# Substitutions in a nanobody against a Tunavirinae DUF3850 protein

The target is a DUF3850 domain-containing protein from Tunavirinae, possibly just one domain of it.

Target sequence: MKRKQHDLKIEPVHFFGVQMGGKKAEFRLNDRDFQEGDVLRLREWHYGDYTGREVSVLITDVTDVTKYINRANADTHNGNNFVMLSFNILPGTLCNKVYV

Starting nanobody, numbered sequentially: QVQLVESGGGLVQAGGSLRLSCAASGNLFKDNIMGWYRQTPGSQRELVATIASRAGNFAGNTNYVDSVKGRFTISGDNAKNTVYLQMSSLKPEDTAVYYCNLDQYDYSRYRYLSYWGQGTQVTVSS

Here is the predicted structure of the unmutated complex.
Amino acid sequence: MKRKQHDLKIEPVHFFGVQMGGKKAEFRLNDRDFQEGDVLRLREWHYGDYTGREVSVLITDVTDVTKYINRANADTHNGNNFVMLSFNILPGTLCNKVYV
Amino acid sequence: QVQLVESGGGLVQAGGSLRLSCAASGNLFKDNIMGWYRQTPGSQRELVATIASRAGNFAGNTNYVDSVKGRFTISGDNAKNTVYLQMSSLKPEDTAVYYCNLDQYDYSRYRYLSYWGQGTQVTVSS
């Protein structure tokens, strides 16, 4: 079975939440046609650079949340819908290259 | 002001086992991630395993680097604020200084607070 991988930037606070096991969803513009079964490669991004931390998650659900978005903001995105991507962490994918 | 004290390192024959301990004390946030890294001379410190503490309980996600999966197990004891690395089926390649790490997130400054122990030597003879 072929699954797409999507590389996404994630802020440190949210990366921490994923590592903690409490953050199991991401709110995103659906500009990449996210599908259940796809992988998100979450790469921590801070002040214009990747920090070296990353983790992959498997999308378990894609929920269209566009109706909850302010219409002015939603209308500026070329008709793309907004989605809540529910996911589970893929074990063994945590990488943290600590420069020492 | 978090202090981490590792113990349990030493010399062991290949195929043997060791249990590392890391006791944390000080100003611990209820949400933190503890883990083990290892380093050989001339190399970068590499991740070995992590365990999350949520609301003061070690019931969060565990993560392992592929080279130790099935051989190493990380666990926690909430009452002692202590994490353990049970190392089994040890190989000479596991020889390294093992460092305990604790990360917690400072929401007021939007950055990690990262703390490290002094390290404990693990030597696996062939």
């Amino acid at each position: 079975m072929k699954r797409k991988q999507h590389d996404l930037k994630i802020e440190p606070v949210h990366f921490f939440g994923v590592q903690m096991g409490g953050k199991k969803a991401e709110f995103r513009l659906n500009d990449r046609d996210f599908q259940e079964g796809d992988v998100l490669r979450l790469r921590e991004w801070h002040y214009g650079d990747y920090t070296g931390r990353e983790v992959s998650v498997l999308i378990t659900d894609v929920t269209d949340v566009t109706k909850y978005i302010n219409r002015a903001n939603a209308d500026t995105h070329n008709g793309n819908n907004f989605v809540m991507l529910s996911f589970n962490i893929l074990p063994g994918t945590l990488c943290n290259k600590v420069y020492v | 002001q978090v202090q981490l004290v590792e113990s349990g390192g030493g010399l062991v024959q290949a195929g043997g086992s060791l249990r590392l301990s890391c006791a944390a004390s000080g100003n611990l946030f209820k949400d933190n991630i503890m883990g083990w890294y290892r380093q050989t001379p001339g190399s970068q410190r590499e991740l070995v395993a992590t365990i999350a503490s949520r609301a003061g309980n070690f019931a969060g996600n565990t993560n392992y680097v592929d080279s130790v999966k099935g051989r190493f197990t990380i666990s926690g004891d909430n009452a002692k604020n202590t994490v353990y690395l049970q190392m089994s089926s040890l190989k000479p390649e596991d020889t390294a200084v093992y460092y305990c790490n604790l990360d917690q997130y400072d929401y007021s400054r939007y950055r990690y607070l990262s703390y490290w122990g002094q390290g404990t030597q693990v030597t696996v003879s062939s």

All structures and binding effects here come from computation, not measurement.

## Trial 1: Y105F

Binder Y105, in CDR3, packs against target P12, V13 and F16. Is Y105F a predicted upgrade?

Result: No, more of a sidegrade, so the starting design remains the parent sequence. Phenylalanine keeps the same contacts, suggesting that this nonpolar patch has little use for the hydroxyl.

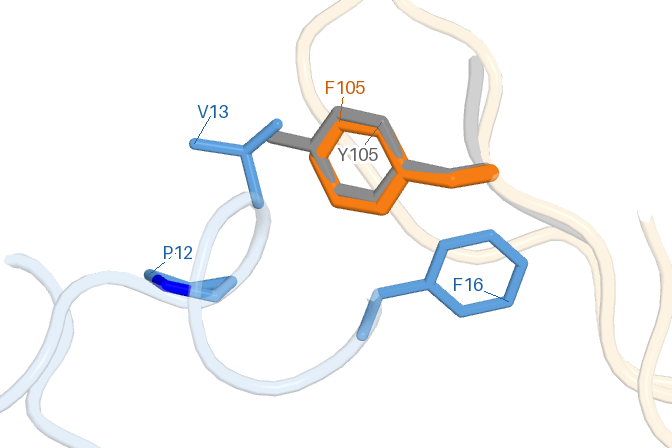
Y105F beside target P12, V13 and F16, with the old side chain gray, the new one orange and the target blue. Only one of the repeated predictions is pictured each time, with dashes for its possible hydrogen bonds; the text follows the consensus of the predictions, so the two can differ.

## Trial 2: N32Y and Y105F

Binder N32, in CDR1, grazes target F16 and M20, while Y105 sits on target P12, V13 and F16. Would N32Y with Y105F be expected to raise or lower binding?

Result: Raise it, most likely, and both enter the parent sequence. Binder N61 gains a hydrogen bond to the target's M20 backbone. Since Y105F alone is neutral, N32Y probably matters, but its contacts remain faint and don't explain the gain.

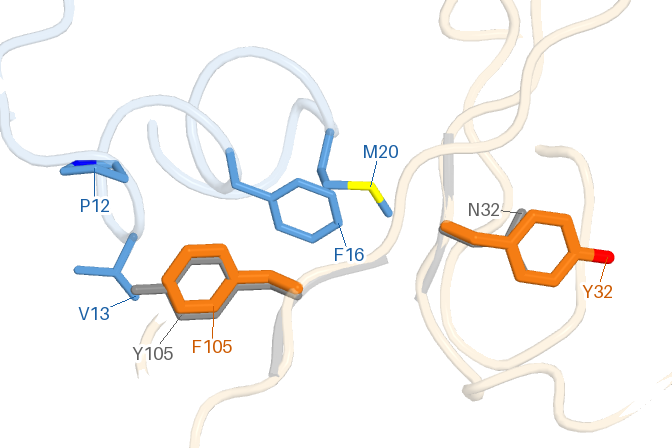
N32Y and Y105F with target P12, V13, F16 and M20.

## Trial 3: T50S and Y110M

Binder T50, in CDR2, rests on target L94. Y110, in CDR3, hydrogen-bonds to target E11 and packs on V13 and H46. On a budget that covers only predicted improvements, does T50S with Y110M qualify?

Result: It qualifies; modelled binding goes up, and both join the parent sequence. S50 only brushes L94, and M110 keeps just V13. However, binder Q44 and E46 now meet target K97, and binder L47 forms a backbone hydrogen bond with target N96. The framework may settle closer, though neither substitution can be credited alone.

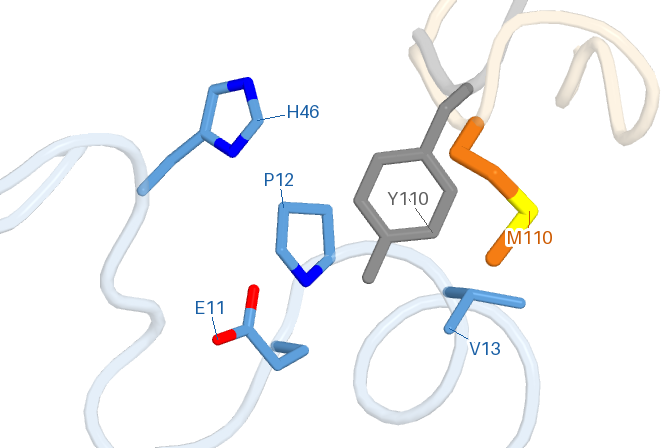
Y110M with target E11, P12, V13 and H46.

## Trial 4: R109L

Binder R109, in CDR3, has no lasting contact with the target. Is the R109L variant predicted to bind worse?

Result: No, about equally, and the parent sequence stands. Leucine finds no partner either, which probably explains why losing the charge matters little.

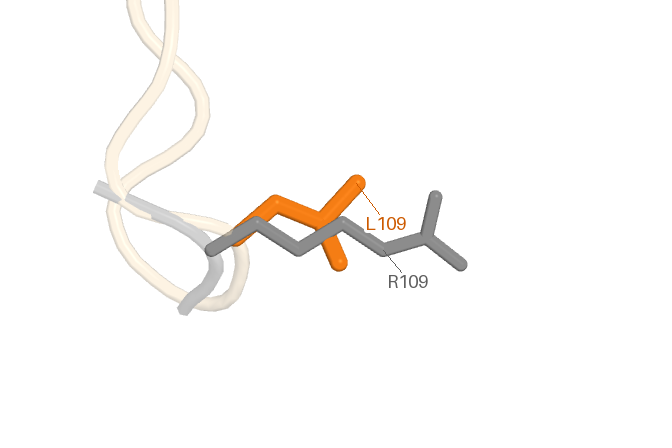
R109L, with no target residue near enough to draw.

## Trial 5: S50N

Binder S50 lightly touches target L94. Could S50N cost the binder some of its modelled grip?

Result: No, the predicted grip stays as before, and S50 is retained. Asparagine skims target Q19 and L94, while binder N63 loses hydrogen bonds to the target's G92 and L94 backbone. A modest polar side chain seems tolerable here.

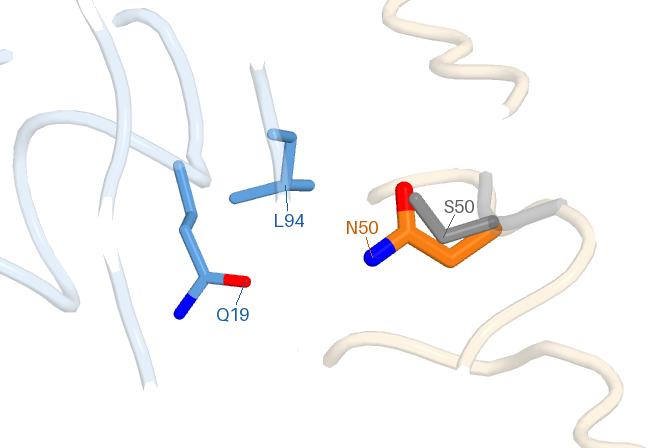
S50N near target Q19 and L94.

## Trial 6: I33E

Binder I33, in CDR1, packs against target F16, Q19 and M20. Is I33E a predicted upgrade?

Result: No, a large downgrade, and it is dropped. No reliable bound arrangement emerges. The likely problem is pressing a carboxylate against a mostly greasy helix face, where it gives up water without finding a countercharge.

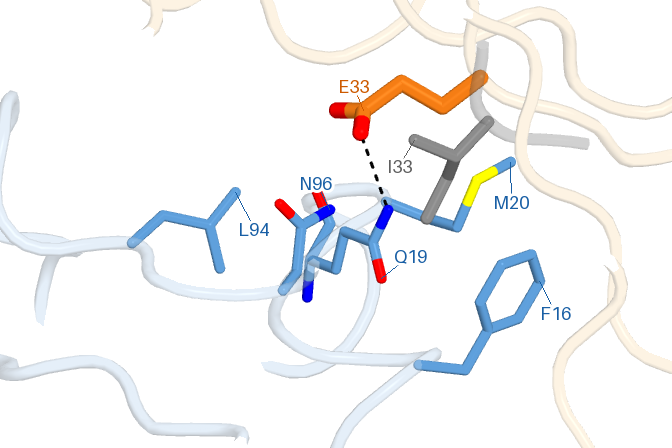
I33E with target F16, Q19, M20, L94 and N96.

## Trial 7: Y32M and F105L

Binder Y32 grazes target F16 and M20, and F105 covers target P12, V13 and F16. Should Y32M with F105L raise or lower predicted binding?

Result: Lower it sharply, most likely, so both rings stay. The complex cannot be modelled with confidence. Leucine may cover the patch less well than a flat ring, but Y32M could also be responsible.

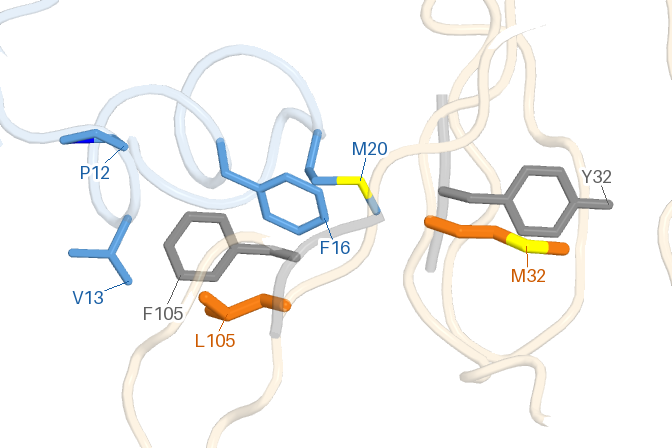
Y32M and F105L with target P12, V13, F16 and M20.

## Trial 8: Y112R

Binder Y112, in CDR3, packs on target P12, F16, E44 and R53 and hydrogen-bonds to Q19 and E44. If only predicted gains earn a place, does Y112R qualify?

Result: It doesn't; computed binding is flat, and Y112 stays. Arginine preserves the F16 and R53 packing and the Q19 hydrogen bond. That may be enough, despite placing a positive charge near target R53.

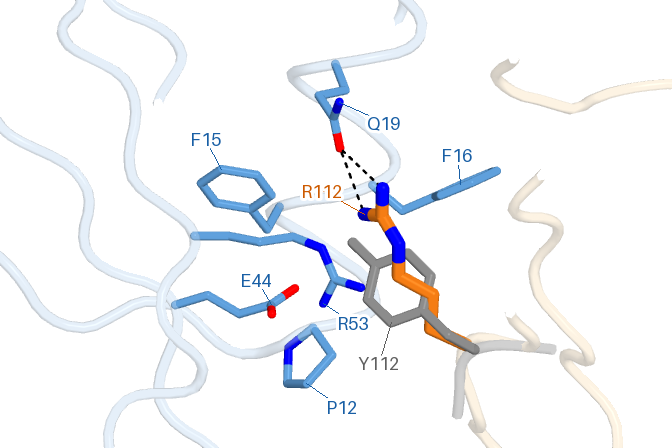
Y112R among target P12, F16, Q19, E44 and R53.

## Trial 9: S50R

Binder S50 makes only glancing contact with target L94. Is the S50R variant expected to bind worse?

Result: Yes, worse in the prediction, so it is discarded. Arginine packs on L94 and hydrogen-bonds to the target's Q19 backbone, but binder Q44, R45 and E46 lose contacts with the target's K97–Y99 stretch. The long side chain may prop the framework away.

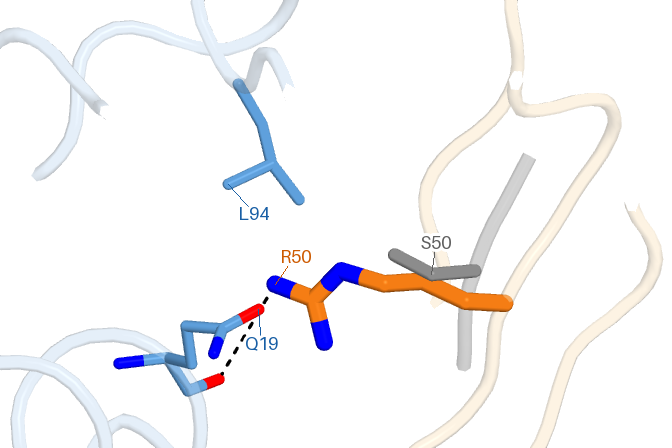
S50R with target Q19 and L94.

## Trial 10: D31Y and S50I

Binder D31, in CDR1, lies against target M20, and S50 brushes target L94. Could D31Y with S50I weaken the modelled grip?

Result: Yes, the predicted grip loosens greatly, and neither is kept. Y31 reaches target F16 as well as M20, and I50 packs on L94. Yet binder Q44 and E46 leave target K97, and binder R54 leaves M20. Extra bulk at either position may shift the binder.

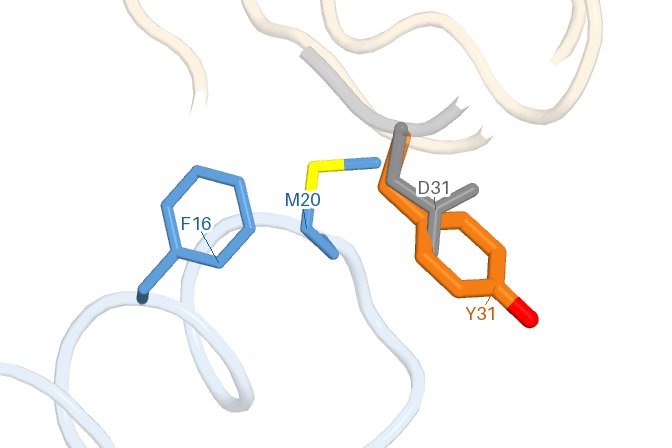
D31Y beside target F16 and M20.

## Trial 11: A52T and R54I

Binder A52 and R54, both in CDR2, pack against target M20. Is A52T with R54I a predicted upgrade?

Result: No, a sidegrade, leaving the parent sequence unchanged. T52 still packs on M20, while I54 only skims it. Either both changes are mild or their effects cancel.

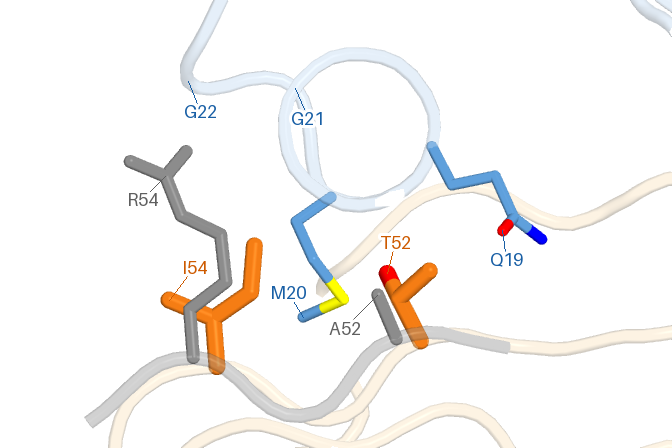
A52T and R54I with target Q19, M20, G21 and G22.

## Trial 12: Q104I

Binder Q104, in CDR3, just reaches target F16. Would Q104I be expected to raise or lower binding?

Result: Neither; it would likely leave binding unchanged, so Q104 stays. Isoleucine touches F16 just as lightly, probably burying too little surface to benefit from being hydrophobic.

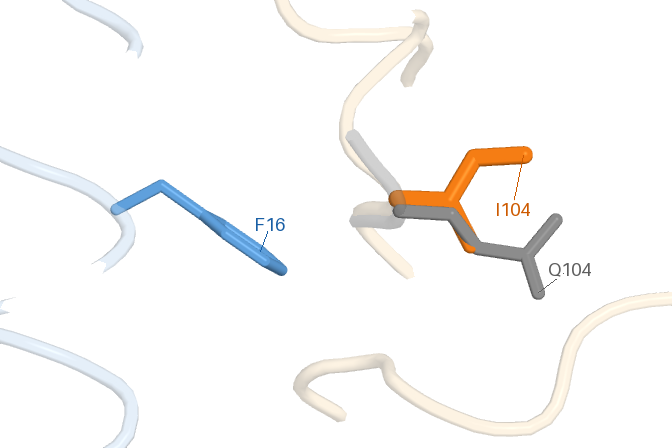
Q104I near target F16.

## Trial 13: D31L and Y112Q

Binder D31 rests on target M20, while Y112 engages target P12, F16, Q19, E44 and R53. With budget only for predicted gains, does D31L with Y112Q qualify?

Result: It doesn't; modelled binding goes down, and both are dropped. L31 keeps M20, and Q112 keeps F16, Q19 and R53, but binder E46 and L47 lose contacts with target K97 and N96. Arginine at 112 has similar partners without a penalty, which casts suspicion on D31L without isolating it.

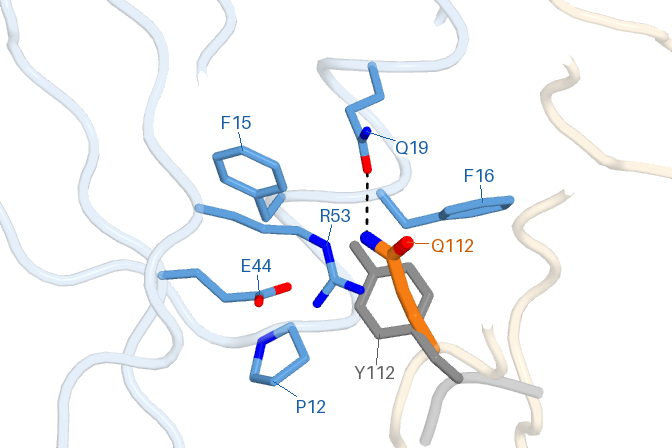
Y112Q among target P12, F16, Q19, E44 and R53.

## Trial 14: F105L and Y112F

Binder F105 packs on target P12, V13 and F16. Y112 shares P12 and F16 and hydrogen-bonds to target Q19 and E44. Is the F105L and Y112F variant predicted to bind worse?

Result: Yes, far worse, with no dependable model of the complex, so the parent sequence holds. F105L also features in trial 7's large drop, making it a suspect, although losing the Y112 hydroxyl could contribute.

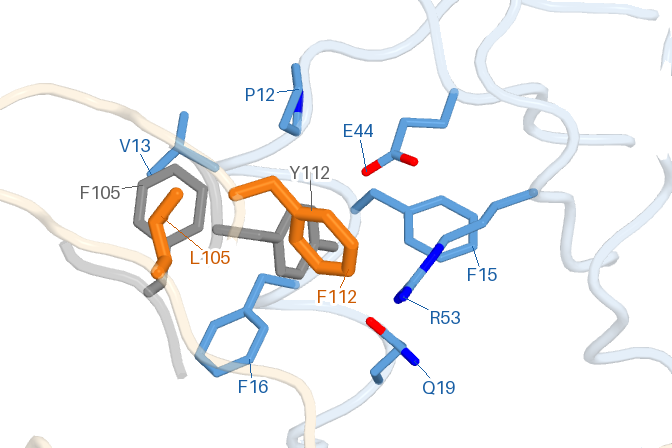
F105L and Y112F with target P12, V13, F16, Q19, E44 and R53.

## Trial 15: F105I and Y107L

Binder F105 and its CDR3 neighbor Y107 both press on target V13, with F105 also covering P12 and F16. Could F105I with Y107L cost some modelled grip?

Result: Yes, the predicted grip loosens drastically, and neither is adopted. Again, no trustworthy placement is found. Branched aliphatic side chains may be poor replacements for rings here, though the two effects can't be separated.

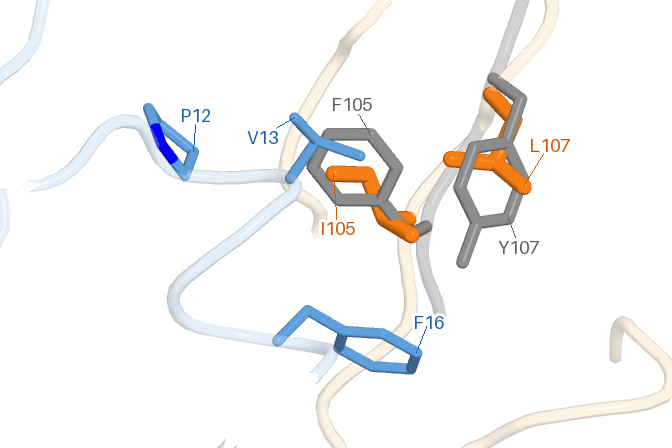
F105I and Y107L with target P12, V13 and F16.

## Trial 16: R54T

Binder R54 lies against target M20. Is R54T a predicted upgrade?

Result: No, another sidegrade, and R54 remains. Threonine hardly reaches M20, so arginine's packing and charge both appear dispensable, in line with trial 11.

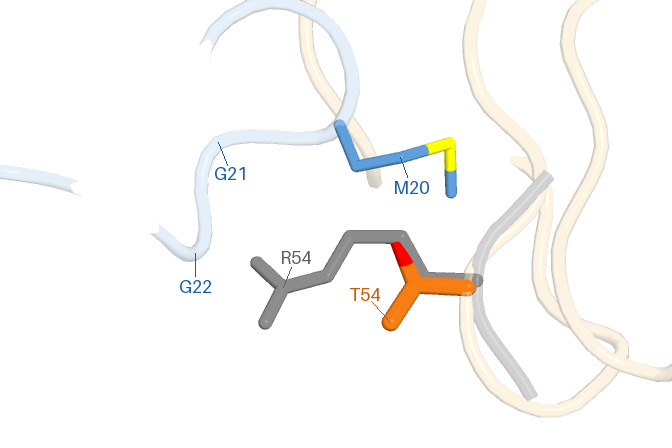
R54T near target M20, G21 and G22.

## Trial 17: Y107E

Binder Y107 packs on target V13. Should Y107E raise or lower predicted binding?

Result: Lower it, most likely, so Y107 is kept. Glutamate only grazes V13, and hydrogen bonds from binder N63 to the target backbone and from binder Y112 to target Q19 disappear. A charged side chain is probably a poor cover for nonpolar valine.

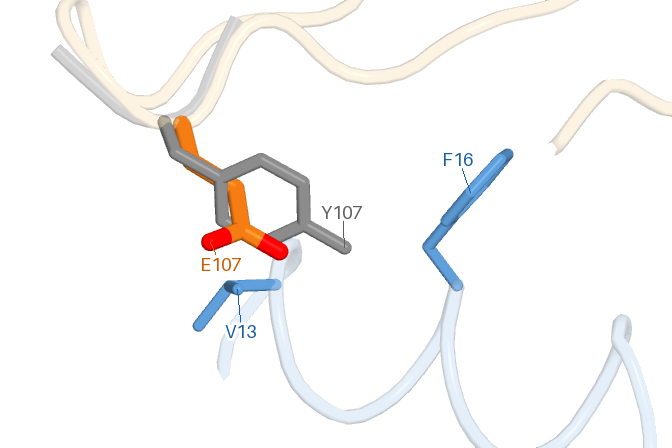
Y107E with target V13 and F16.

## Trial 18: A52L

Binder A52 sets its methyl group against target M20. If only predicted improvements are affordable, does A52L qualify?

Result: It qualifies; computed binding goes up, and L52 enters the parent sequence. Leucine also packs on M20, plausibly covering more of it than alanine or threonine can. Elsewhere, binder R45 gains target V100, and binder Y112 trades its hydrogen bond to target E44 for one to the F16 backbone.

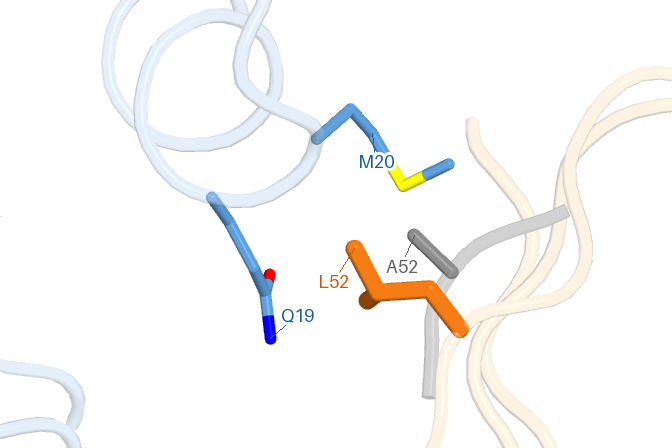
A52L beside target Q19 and M20.

## Trial 19: S50W and M110L

Binder S50 brushes target L94, and M110 packs on target V13. Is the S50W and M110L variant expected to bind worse?

Result: Yes, far worse in the prediction, and both are discarded. W50 packs on target I89 and L94, while L110 nearly loses V13. Binder R45 and L47 lose their backbone hydrogen bonds with target V98 and N96. This resembles S50R and suggests crowding at 50, though M110L may share the blame.

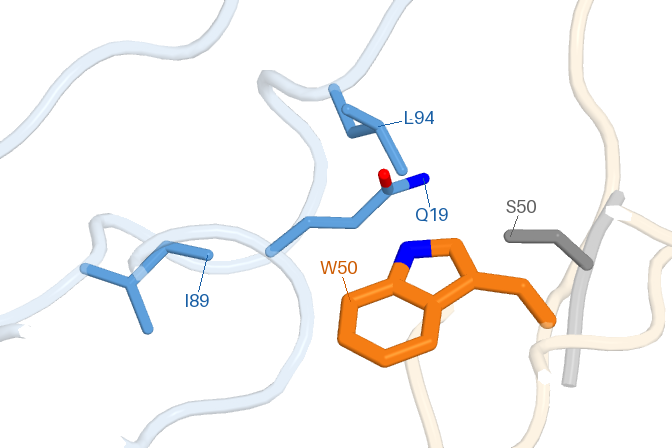
S50W with target Q19, I89 and L94.

## What this target wants

The best design comes from trial 18 and carries N32Y, T50S, A52L, Y105F and Y110M. It is predicted to bind far better than the start, with moderate confidence in the modelled interface.

Final sequence: QVQLVESGGGLVQAGGSLRLSCAASGNLFKDYIMGWYRQTPGSQRELVASILSRAGNFAGNTNYVDSVKGRFTISGDNAKNTVYLQMSSLKPEDTAVYYCNLDQFDYSRMRYLSYWGQGTQVTVSS

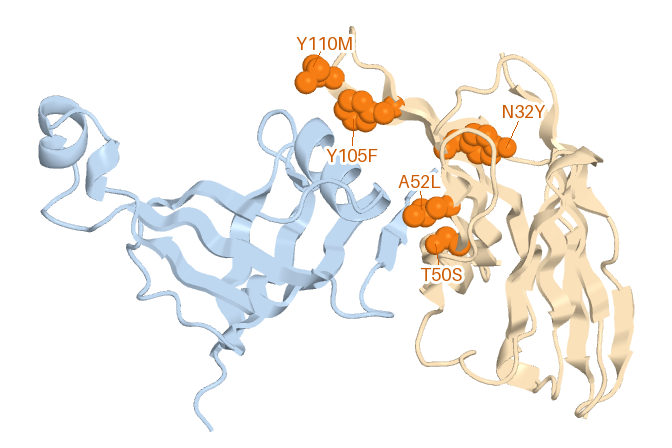
The final complex, with the target pale blue, the binder pale orange and side chains changed from the start as orange spheres.

The predictions favor nonpolar cover for the target's helical face from P12 to M20. On the binder, that means isoleucine at 33, leucine at 52 and aromatic rings at 105 and 107, although the ring at 105 is only removed alongside other substitutions. Y32 and M110 each arrive in a favorable pair. Binder Y112 offers both packing and hydrogen bonds, with arginine tolerated, and binder D103 forms a salt bridge with target R53 that goes untested.

The binder's framework carries the other side of the interface, where Y37, Q44 through L47 and N63 meet the target's L94–V100 stretch, partly through backbone hydrogen bonds. A small polar residue at binder position 50 appears to preserve that fit, while positions 54, 104 and 109 tolerate the changes tried.

The predictions argue against glutamate at binder positions 33 or 107, bulk at 50 and, less certainly, large hydrophobic residues at 31. Added local packing seems a poor trade when it costs the framework its contacts.